The target is a VOC family protein from Actinomycetes.

Target sequence: MINGVNKIFIFVDDQQKAKEFWTGTMGFGLHLDSEECPGAGWVEVVTPDKRAILILAQRPEGMPSTAGQRSHTAFYCDDIHKTVAELRSRGVEIANDITEEHWGLSADFKDPLGTLFNIGERTPEVQPPPPNN

Starting minibinder: GKSREQKKELKNDYYTYLQIYAGYLGEGREVSLSPVPDGKEPSFEADEENNILYISAAGQEITVKAKDEKQREYLQRMIQNFVDNVLQ

Co-folded model of the target and the binder:
Amino acid sequence: MINGVNKIFIFVDDQQKAKEFWTGTMGFGLHLDSEECPGAGWVEVVTPDKRAILILAQRPEGMPSTAGQRSHTAFYCDDIHKTVAELRSRGVEIANDITEEHWGLSADFKDPLGTLFNIGERTPEVQPPPPNN
Amino acid sequence: GKSREQKKELKNDYYTYLQIYAGYLGEGREVSLSPVPDGKEPSFEADEENNILYISAAGQEITVKAKDEKQREYLQRMIQNFVDNVLQ
């Protein structure tokens, strides 16, 4: 049976800046990097638990920017108050502060483009909420 | 260097990206696939008069019809970089 998410696309306008954000600021691992191949611009990062890969792809011509929009991607954390405080201390913009939803505690942060990503607190009884549409 | 498995993974990911990109090129733009002989080196060719690109890798040829010369040149640069630098 399906047992996890493999890869999703995150479209960006500056792959190097996105790489630095996700690997440095957000603490994700590096999965694939074409950095040793100048001009190729192919970057993939992996969640800290190594269960999901984000492809940081250059937004193609004609695709609308997601600046100020939701990515429809949601992440887990163990302690949302601690996580939001840490992200703020690292300079990450928290677009929507911690709120209590029927599925649990939730917040949104922005990537360097201004795209919104959701984080939900993992609990033993509740799955993280889907991203708001 | 990348391993053989890493290069295969990159080829699959890049073809998926090209299919997504084709959806945003507009005006009935098409991406089509046809098989090529195993072992063919990664390459691309352009039909500049008709703004068509032929991209061969991983046992397949992708045909992309660009909207105009500007879009074709942009796609050529992007694909050439991938073939020359990521697949090598």

All structures and effects described here are computational predictions, evaluated at the binding interface rather than measured.

## Variant 1

With Y21W and Y24W, computed binding goes down. In the starting design, these helix 1 tyrosines lie along a target loop, Y21 against P60 and E61, and Y24 against M63 and P64. The variant cannot be placed reliably on the target, perhaps because the larger rings fit this loop poorly. The starting design remains the baseline.

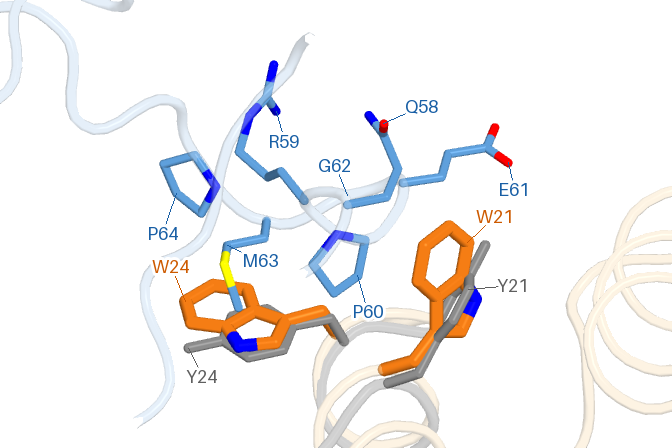
Y21W and Y24W beside target P60, E61, M63 and P64, with old side chains in gray, new ones in orange and target residues in blue. Here and below, any dashes link polar atoms that lie close in one sampled model; a bond that most other predictions lack is treated as absent in the text.

## Variant 2

Y17I, Y24W and N85D send computed binding sharply down. Binder Y17, in helix 1, covers target F9, F11, W42, A57 and P60 and hydrogen-bonds to the backbone of Q58. Isoleucine probably cannot span this largely nonpolar patch. However, the variant also enlarges residue 24 and puts a charge on helix 2 where N85 meets target C37, so the resulting uncertain binding mode has several possible causes.

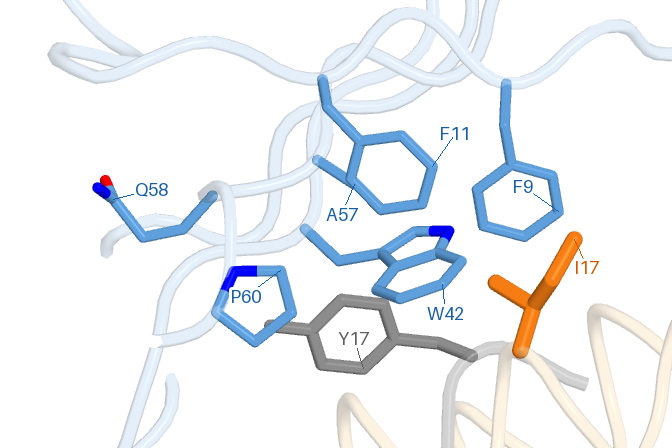
Y17I near target F9, F11, W42, A57, Q58 and P60.

## Variant 3

For G28D, V36K and K70E, computed binding goes up by a large margin. Binder positions 28 and 36 are in loops and 70 is in helix 2, and none touches the target consistently before or after mutation. Elsewhere, binder Y21 gains contact with target M63, and binder V86 with target G41 and W42. Binder Q6 and E9 leave target L32, and E9 loses its hydrogen bond to target H31. The benefit appears indirect and cannot be assigned to one mutation. All three carry forward into the new baseline.

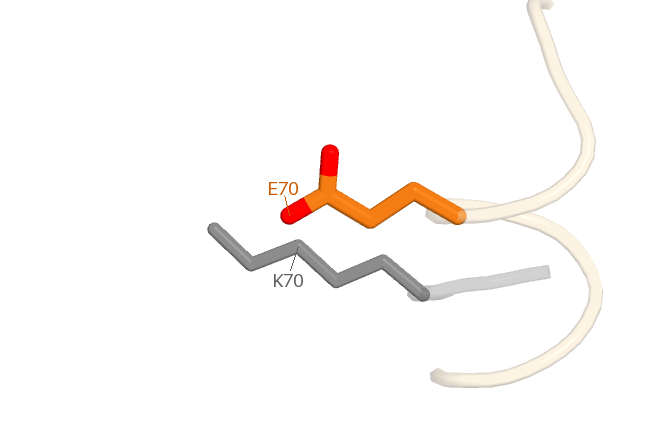
K70E, with no target residue close enough to be drawn.

## Variant 4

Computed binding goes far down with K2L, Y17V and D28G, and no dependable complex is predicted. Binder K2 only grazes target S34, while D28G reverses a loop mutation away from the interface. Y17V is the likeliest cause, since valine is much shorter than the ring that lies against target F9, F11, A57 and P60, but it is not tested alone.

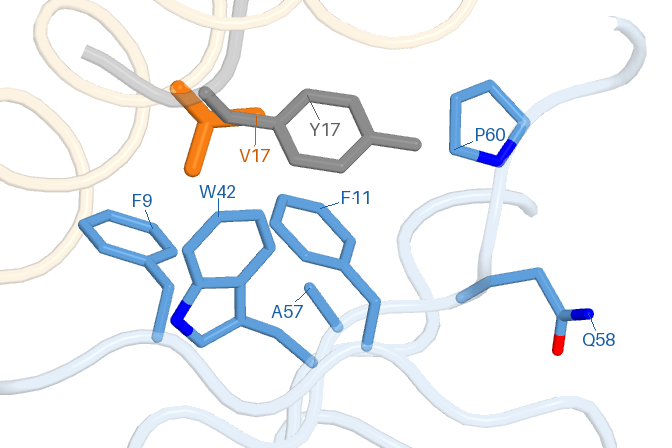
Y17V with target F9, F11, W42, A57, Q58 and P60.

## Variant 5

The combination of L10R, D13H and N81Q takes computed binding steeply down. On helix 1, L10 rests against target W42, and D13 forms a salt bridge with target K7 despite lying near the like-charged E44. Binder N81 only brushes target C37 and A40. Charging a hydrophobic contact and removing a salt bridge could each explain why the variant finds no well-defined position.

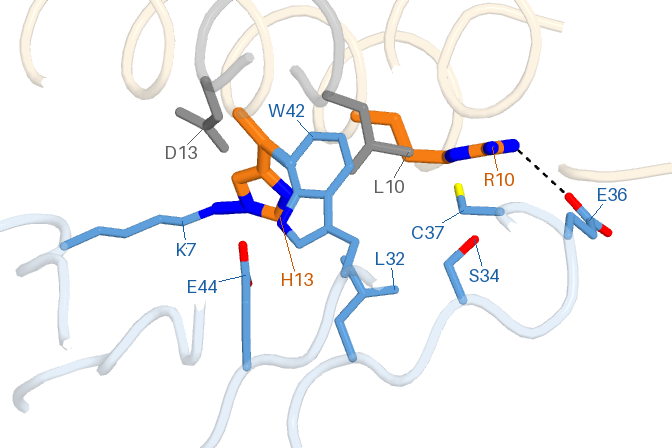
L10R and D13H near target K7, L32, W42 and E44.

## Variant 6

Under Y21E and Y24R, computed binding goes down heavily. Baseline Y21 lies against target P60, E61 and M63 and hydrogen-bonds to the E61 backbone, while Y24 covers target M63 and P64. The variant's placement is unreliable. Flexible, charged side chains probably replace flat rings poorly against proline and methionine, and the new glutamate may also repel target E61.

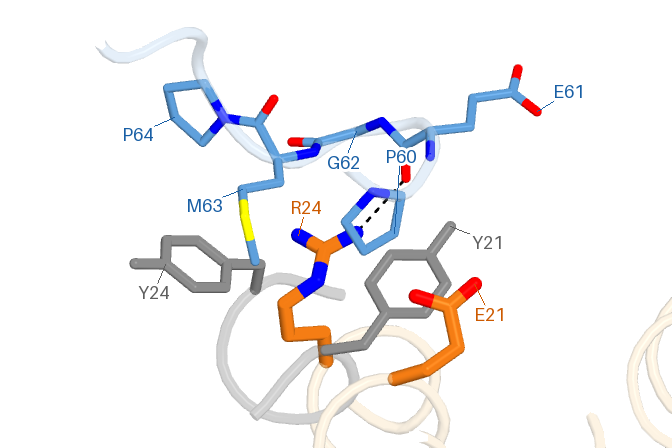
Y21E and Y24R along the target loop from P60 to P64.

## Variant 7

L10V, Y17E and Y21V together bring computed binding a long way down. The valines shorten the side chains that meet target W42 and the P60 loop, and the glutamate brings a charge to the patch around target F9 and F11. With so much of helix 1's contact surface altered, the failure to predict a clear complex cannot be traced to one position.

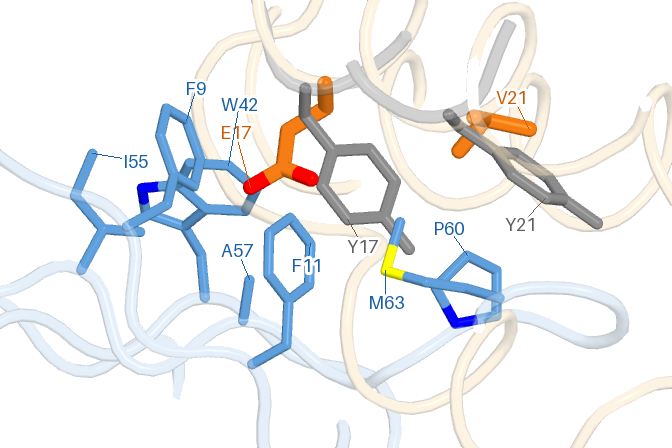
Y17E and Y21V near target F9, F11, P60 and M63, with the variant laid onto the baseline's pose.

## Variant 8

With L10Y and I20A, computed binding goes down markedly, and the binding mode becomes uncertain. Binder I20, in helix 1, normally sits against target F9 and F11, where alanine would leave much of the hydrophobic surface uncovered. Tyrosine may also be too bulky for the place L10 occupies beside target W42.

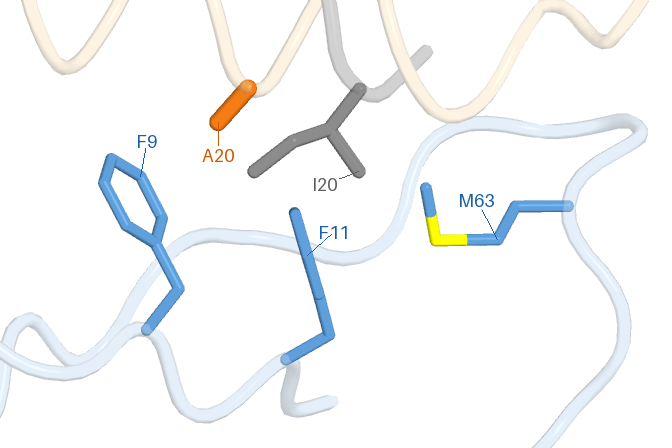
I20A beside target F9, F11 and M63.

## Variant 9

Y17W, Y74R and N81D drive computed binding far down. Binder W17 keeps the contact with target F9 and the hydrogen bond to the Q58 backbone, but exchanges F11, A57 and P60 for W42. In helix 2, Y74 had touched target P60 and E61 and hydrogen-bonded to the E61 backbone; R74 instead forms a salt bridge with E61. Binder D81 makes no lasting contact. Binder Y21 and Y24 also lose part of their hold on the target loop, suggesting that the new salt bridge cannot compensate for a poorer fit.

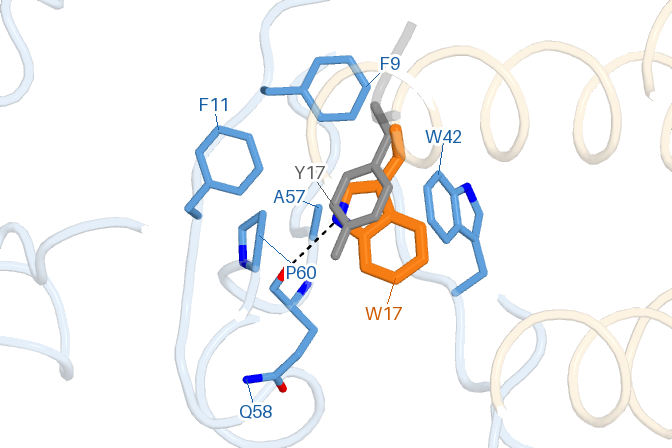
Y17W among target F9, F11, W42, A57, Q58 and P60.

## Variant 10

Computed binding goes down sharply for Y21H, Y74V and V86G. The first two mutations replace tyrosines that both hydrogen-bond to the backbone of target E61, and the third removes the side chain that meets target G41 and W42. The variant has no trustworthy placement, plausibly because both binder helices give up contact surface at once.

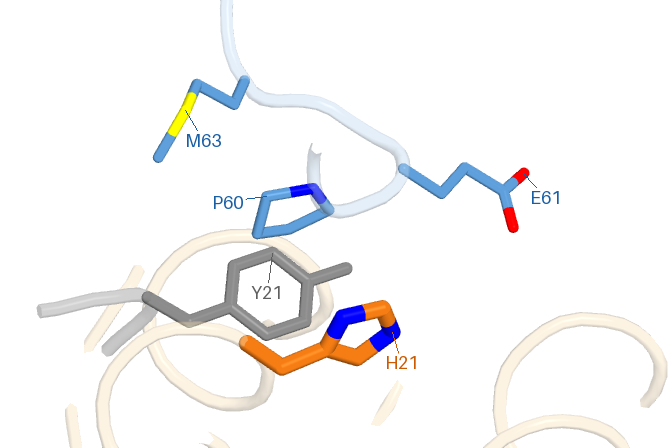
Y21H next to target P60, E61 and M63.

## Variant 11

When Y17T is paired with Y24M, computed binding goes down substantially. The binder shifts on the target. Its T17 reaches only target F9 and W42, without the Q58 hydrogen bond, and its M24 moves from target M63 and P64 to F9 and F11. Binder Y14 gains contacts with target L32 and E44, but binder E9 loses its salt bridge to target K7, and L10 leaves target W42. The original rings may help hold helix 1 in register.

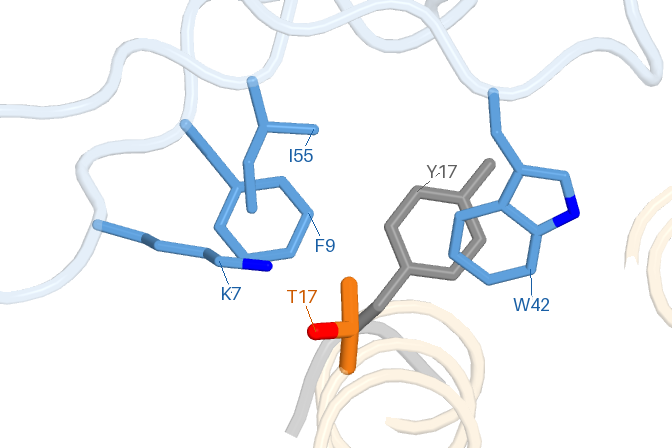
Y17T near target K7, F9, W42 and I55, with the old binder laid onto the new pose.

## Variant 12

G1S, T16L and N81T move computed binding down. Binder position 1 stays clear of the target, L16 touches target F9 as T16 did, and T81 settles against target A40. Binder E9 regains target H31 and L32 but comes near the like-charged E44, while binder Y21 loses target M63. These changes partly reverse those of variant 3, although the contacts do not single out a cause.

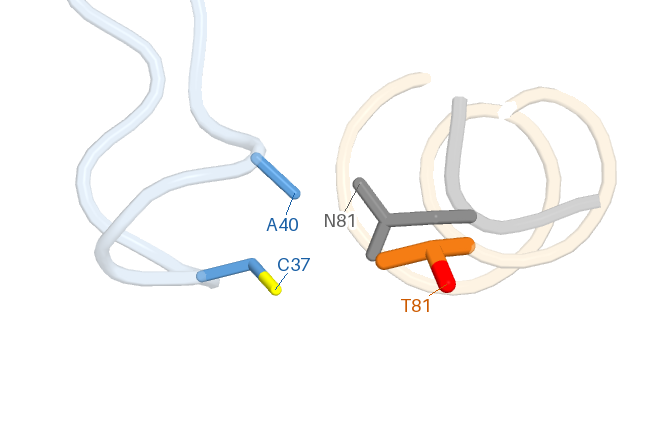
N81T beside target C37 and A40.

## Variant 13

With K2A, I20F and N85S, computed binding goes steeply down, and the prediction does not settle on a complex. Binder K2 had only a marginal contact, whereas N85 lay against target C37 and I20 against target F9 and F11. Together with variant 8, this suggests that position 20 needs a medium-sized hydrophobic side chain, though both variants include other mutations.

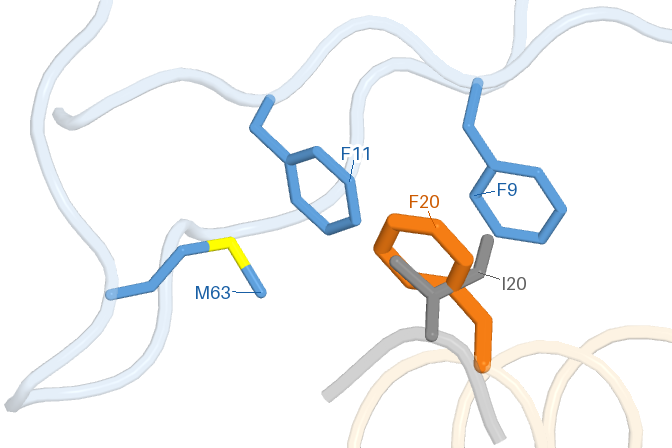
I20F facing target F9, F11 and M63.

## Variant 14

E9Q, Y21K and Y74F bring computed binding down. Binder Q9 only skims target N6 and K7, with the salt bridge gone. Binder K21 retains just target P60, and F74 has no persistent contact, so neither hydrogen-bonds to the target E61 backbone. New contacts from binder Y24 to target P60 and G62, and from binder N81 to target C37, apparently do not offset these losses.

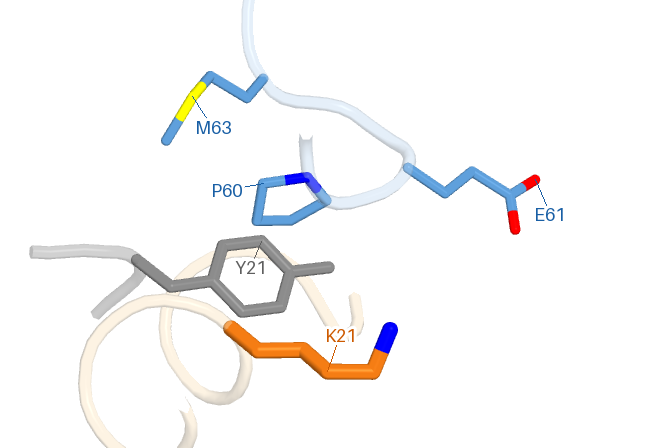
Y21K near target P60, E61 and M63.

## Variant 15

For Q6L and Y74F, computed binding goes far down. Binder Q6, in helix 1, has no regular target contact in the baseline, while Y74F removes the hydroxyl that presumably bonds to the target E61 backbone. The binding mode becomes uncertain. Since variant 14 keeps a defined complex with F74, the missing hydroxyl alone does not explain the size of this drop.

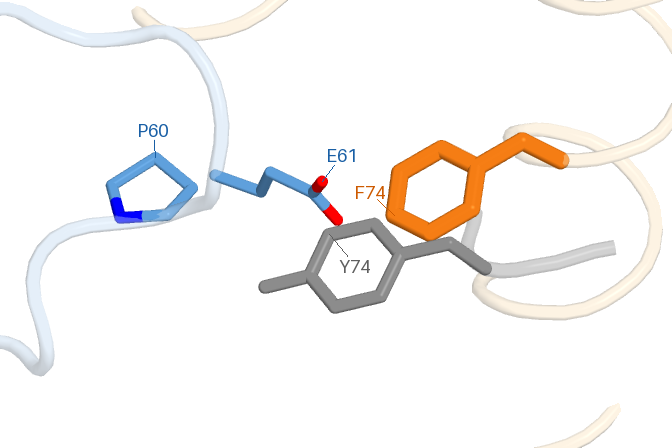
Y74F beside target P60 and E61.

## Variant 16

Computed binding goes down with K2M and F82Y. Binder M2 reaches target L32 and E36, where K2 only grazed S34, but Y82 in helix 2 loses the light contact F82 made with target W42. Despite small gains elsewhere, binder Y17, Y21 and V86 lose target P60, M63 and G41, respectively. Extra contact at the N terminus seems not to make up for a looser central fit.

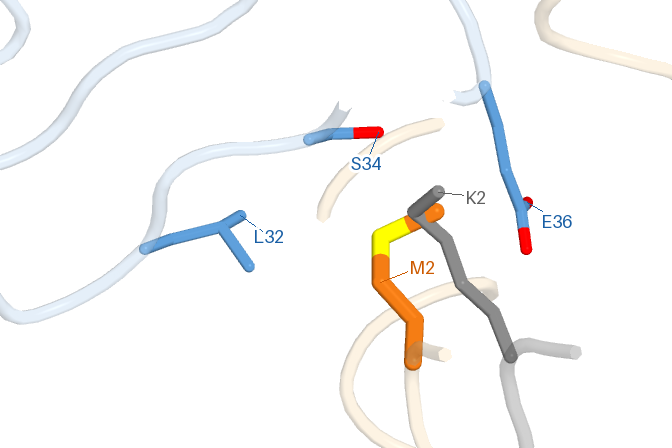
K2M near target L32, S34 and E36.

## Variant 17

Y17F and N85F take computed binding down by a large margin, leaving no reliable placement. Phenylalanine keeps the ring at binder position 17 but lacks a hydroxyl to bond with the target Q58 backbone. At position 85, it puts a bulky ring where a small amide met target C37. This variant alone cannot separate the two effects.

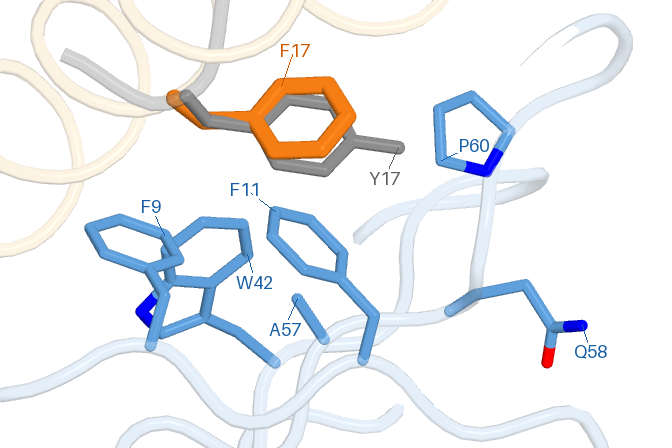
Y17F with target F9, F11, W42, A57, Q58 and P60.

## Variant 18

With Y17F and R29L, computed binding goes up. Binder F17 keeps the contacts with target F9, F11, A57 and P60 without the Q58 hydrogen bond, while position 29, in strand 1, stays off the target before and after. Binder F82 now rests against target W42, and V86 loses target G41. The ring at 17 thus seems to matter more than its hydroxyl, which points to N85F as the likelier problem in variant 17. Neither mutation can be credited alone, and both carry forward.

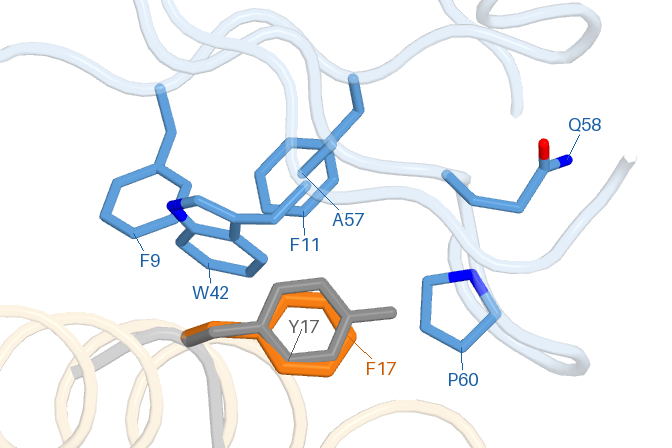
Y17F among target F9, F11, W42, A57, Q58 and P60.

## What the predictions favor

Variant 18 is the best design overall. It carries Y17F, G28D, R29L, V36K and K70E, with a confidently predicted interface and computed binding far above that of the starting design.

Final sequence: GKSREQKKELKNDYYTFLQIYAGYLGEDLEVSLSPKPDGKEPSFEADEENNILYISAAGQEITVKAKDEEQREYLQRMIQNFVDNVLQ

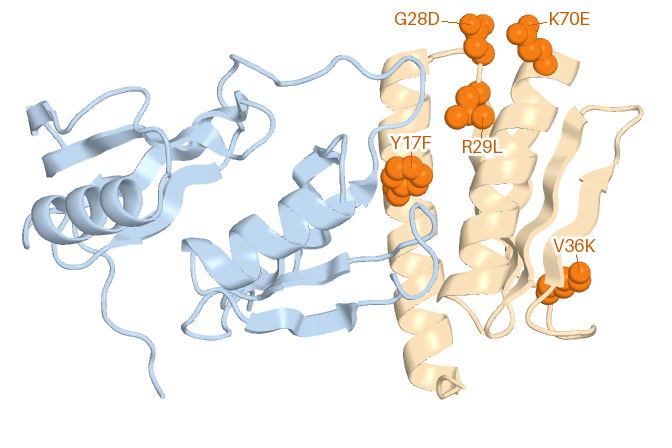
The whole final complex, with the target in pale blue, the binder in pale orange and side chains that differ from the start as orange spheres.

The predictions favor a helix that covers the target's hydrophobic strand surface and continues along its P60 to P64 loop. Binder position 17 suits phenylalanine or tyrosine against target F9, F11, A57 and P60, with isoleucine at 20 alongside. Tyrosines at binder 21, 24 and 74 suit the loop, with 21 and 74 hydrogen-bonding to the target E61 backbone. Target W42 takes nonpolar contact from binder L10, Y14, F82 and V86, and target K7 pairs with acidic side chains at binder 9 and 13. A small amide at binder 85 suits target C37.

Because mutations always come in combination, these preferences are inferences. The predictions disfavor small, charged or oversized replacements at binder 17 and 21, resizing 10 or 20, a bulky ring at 85, and giving up the salt bridges or the E61 hydrogen bonds. Both improvements largely preserve this contact surface and include mutations away from it.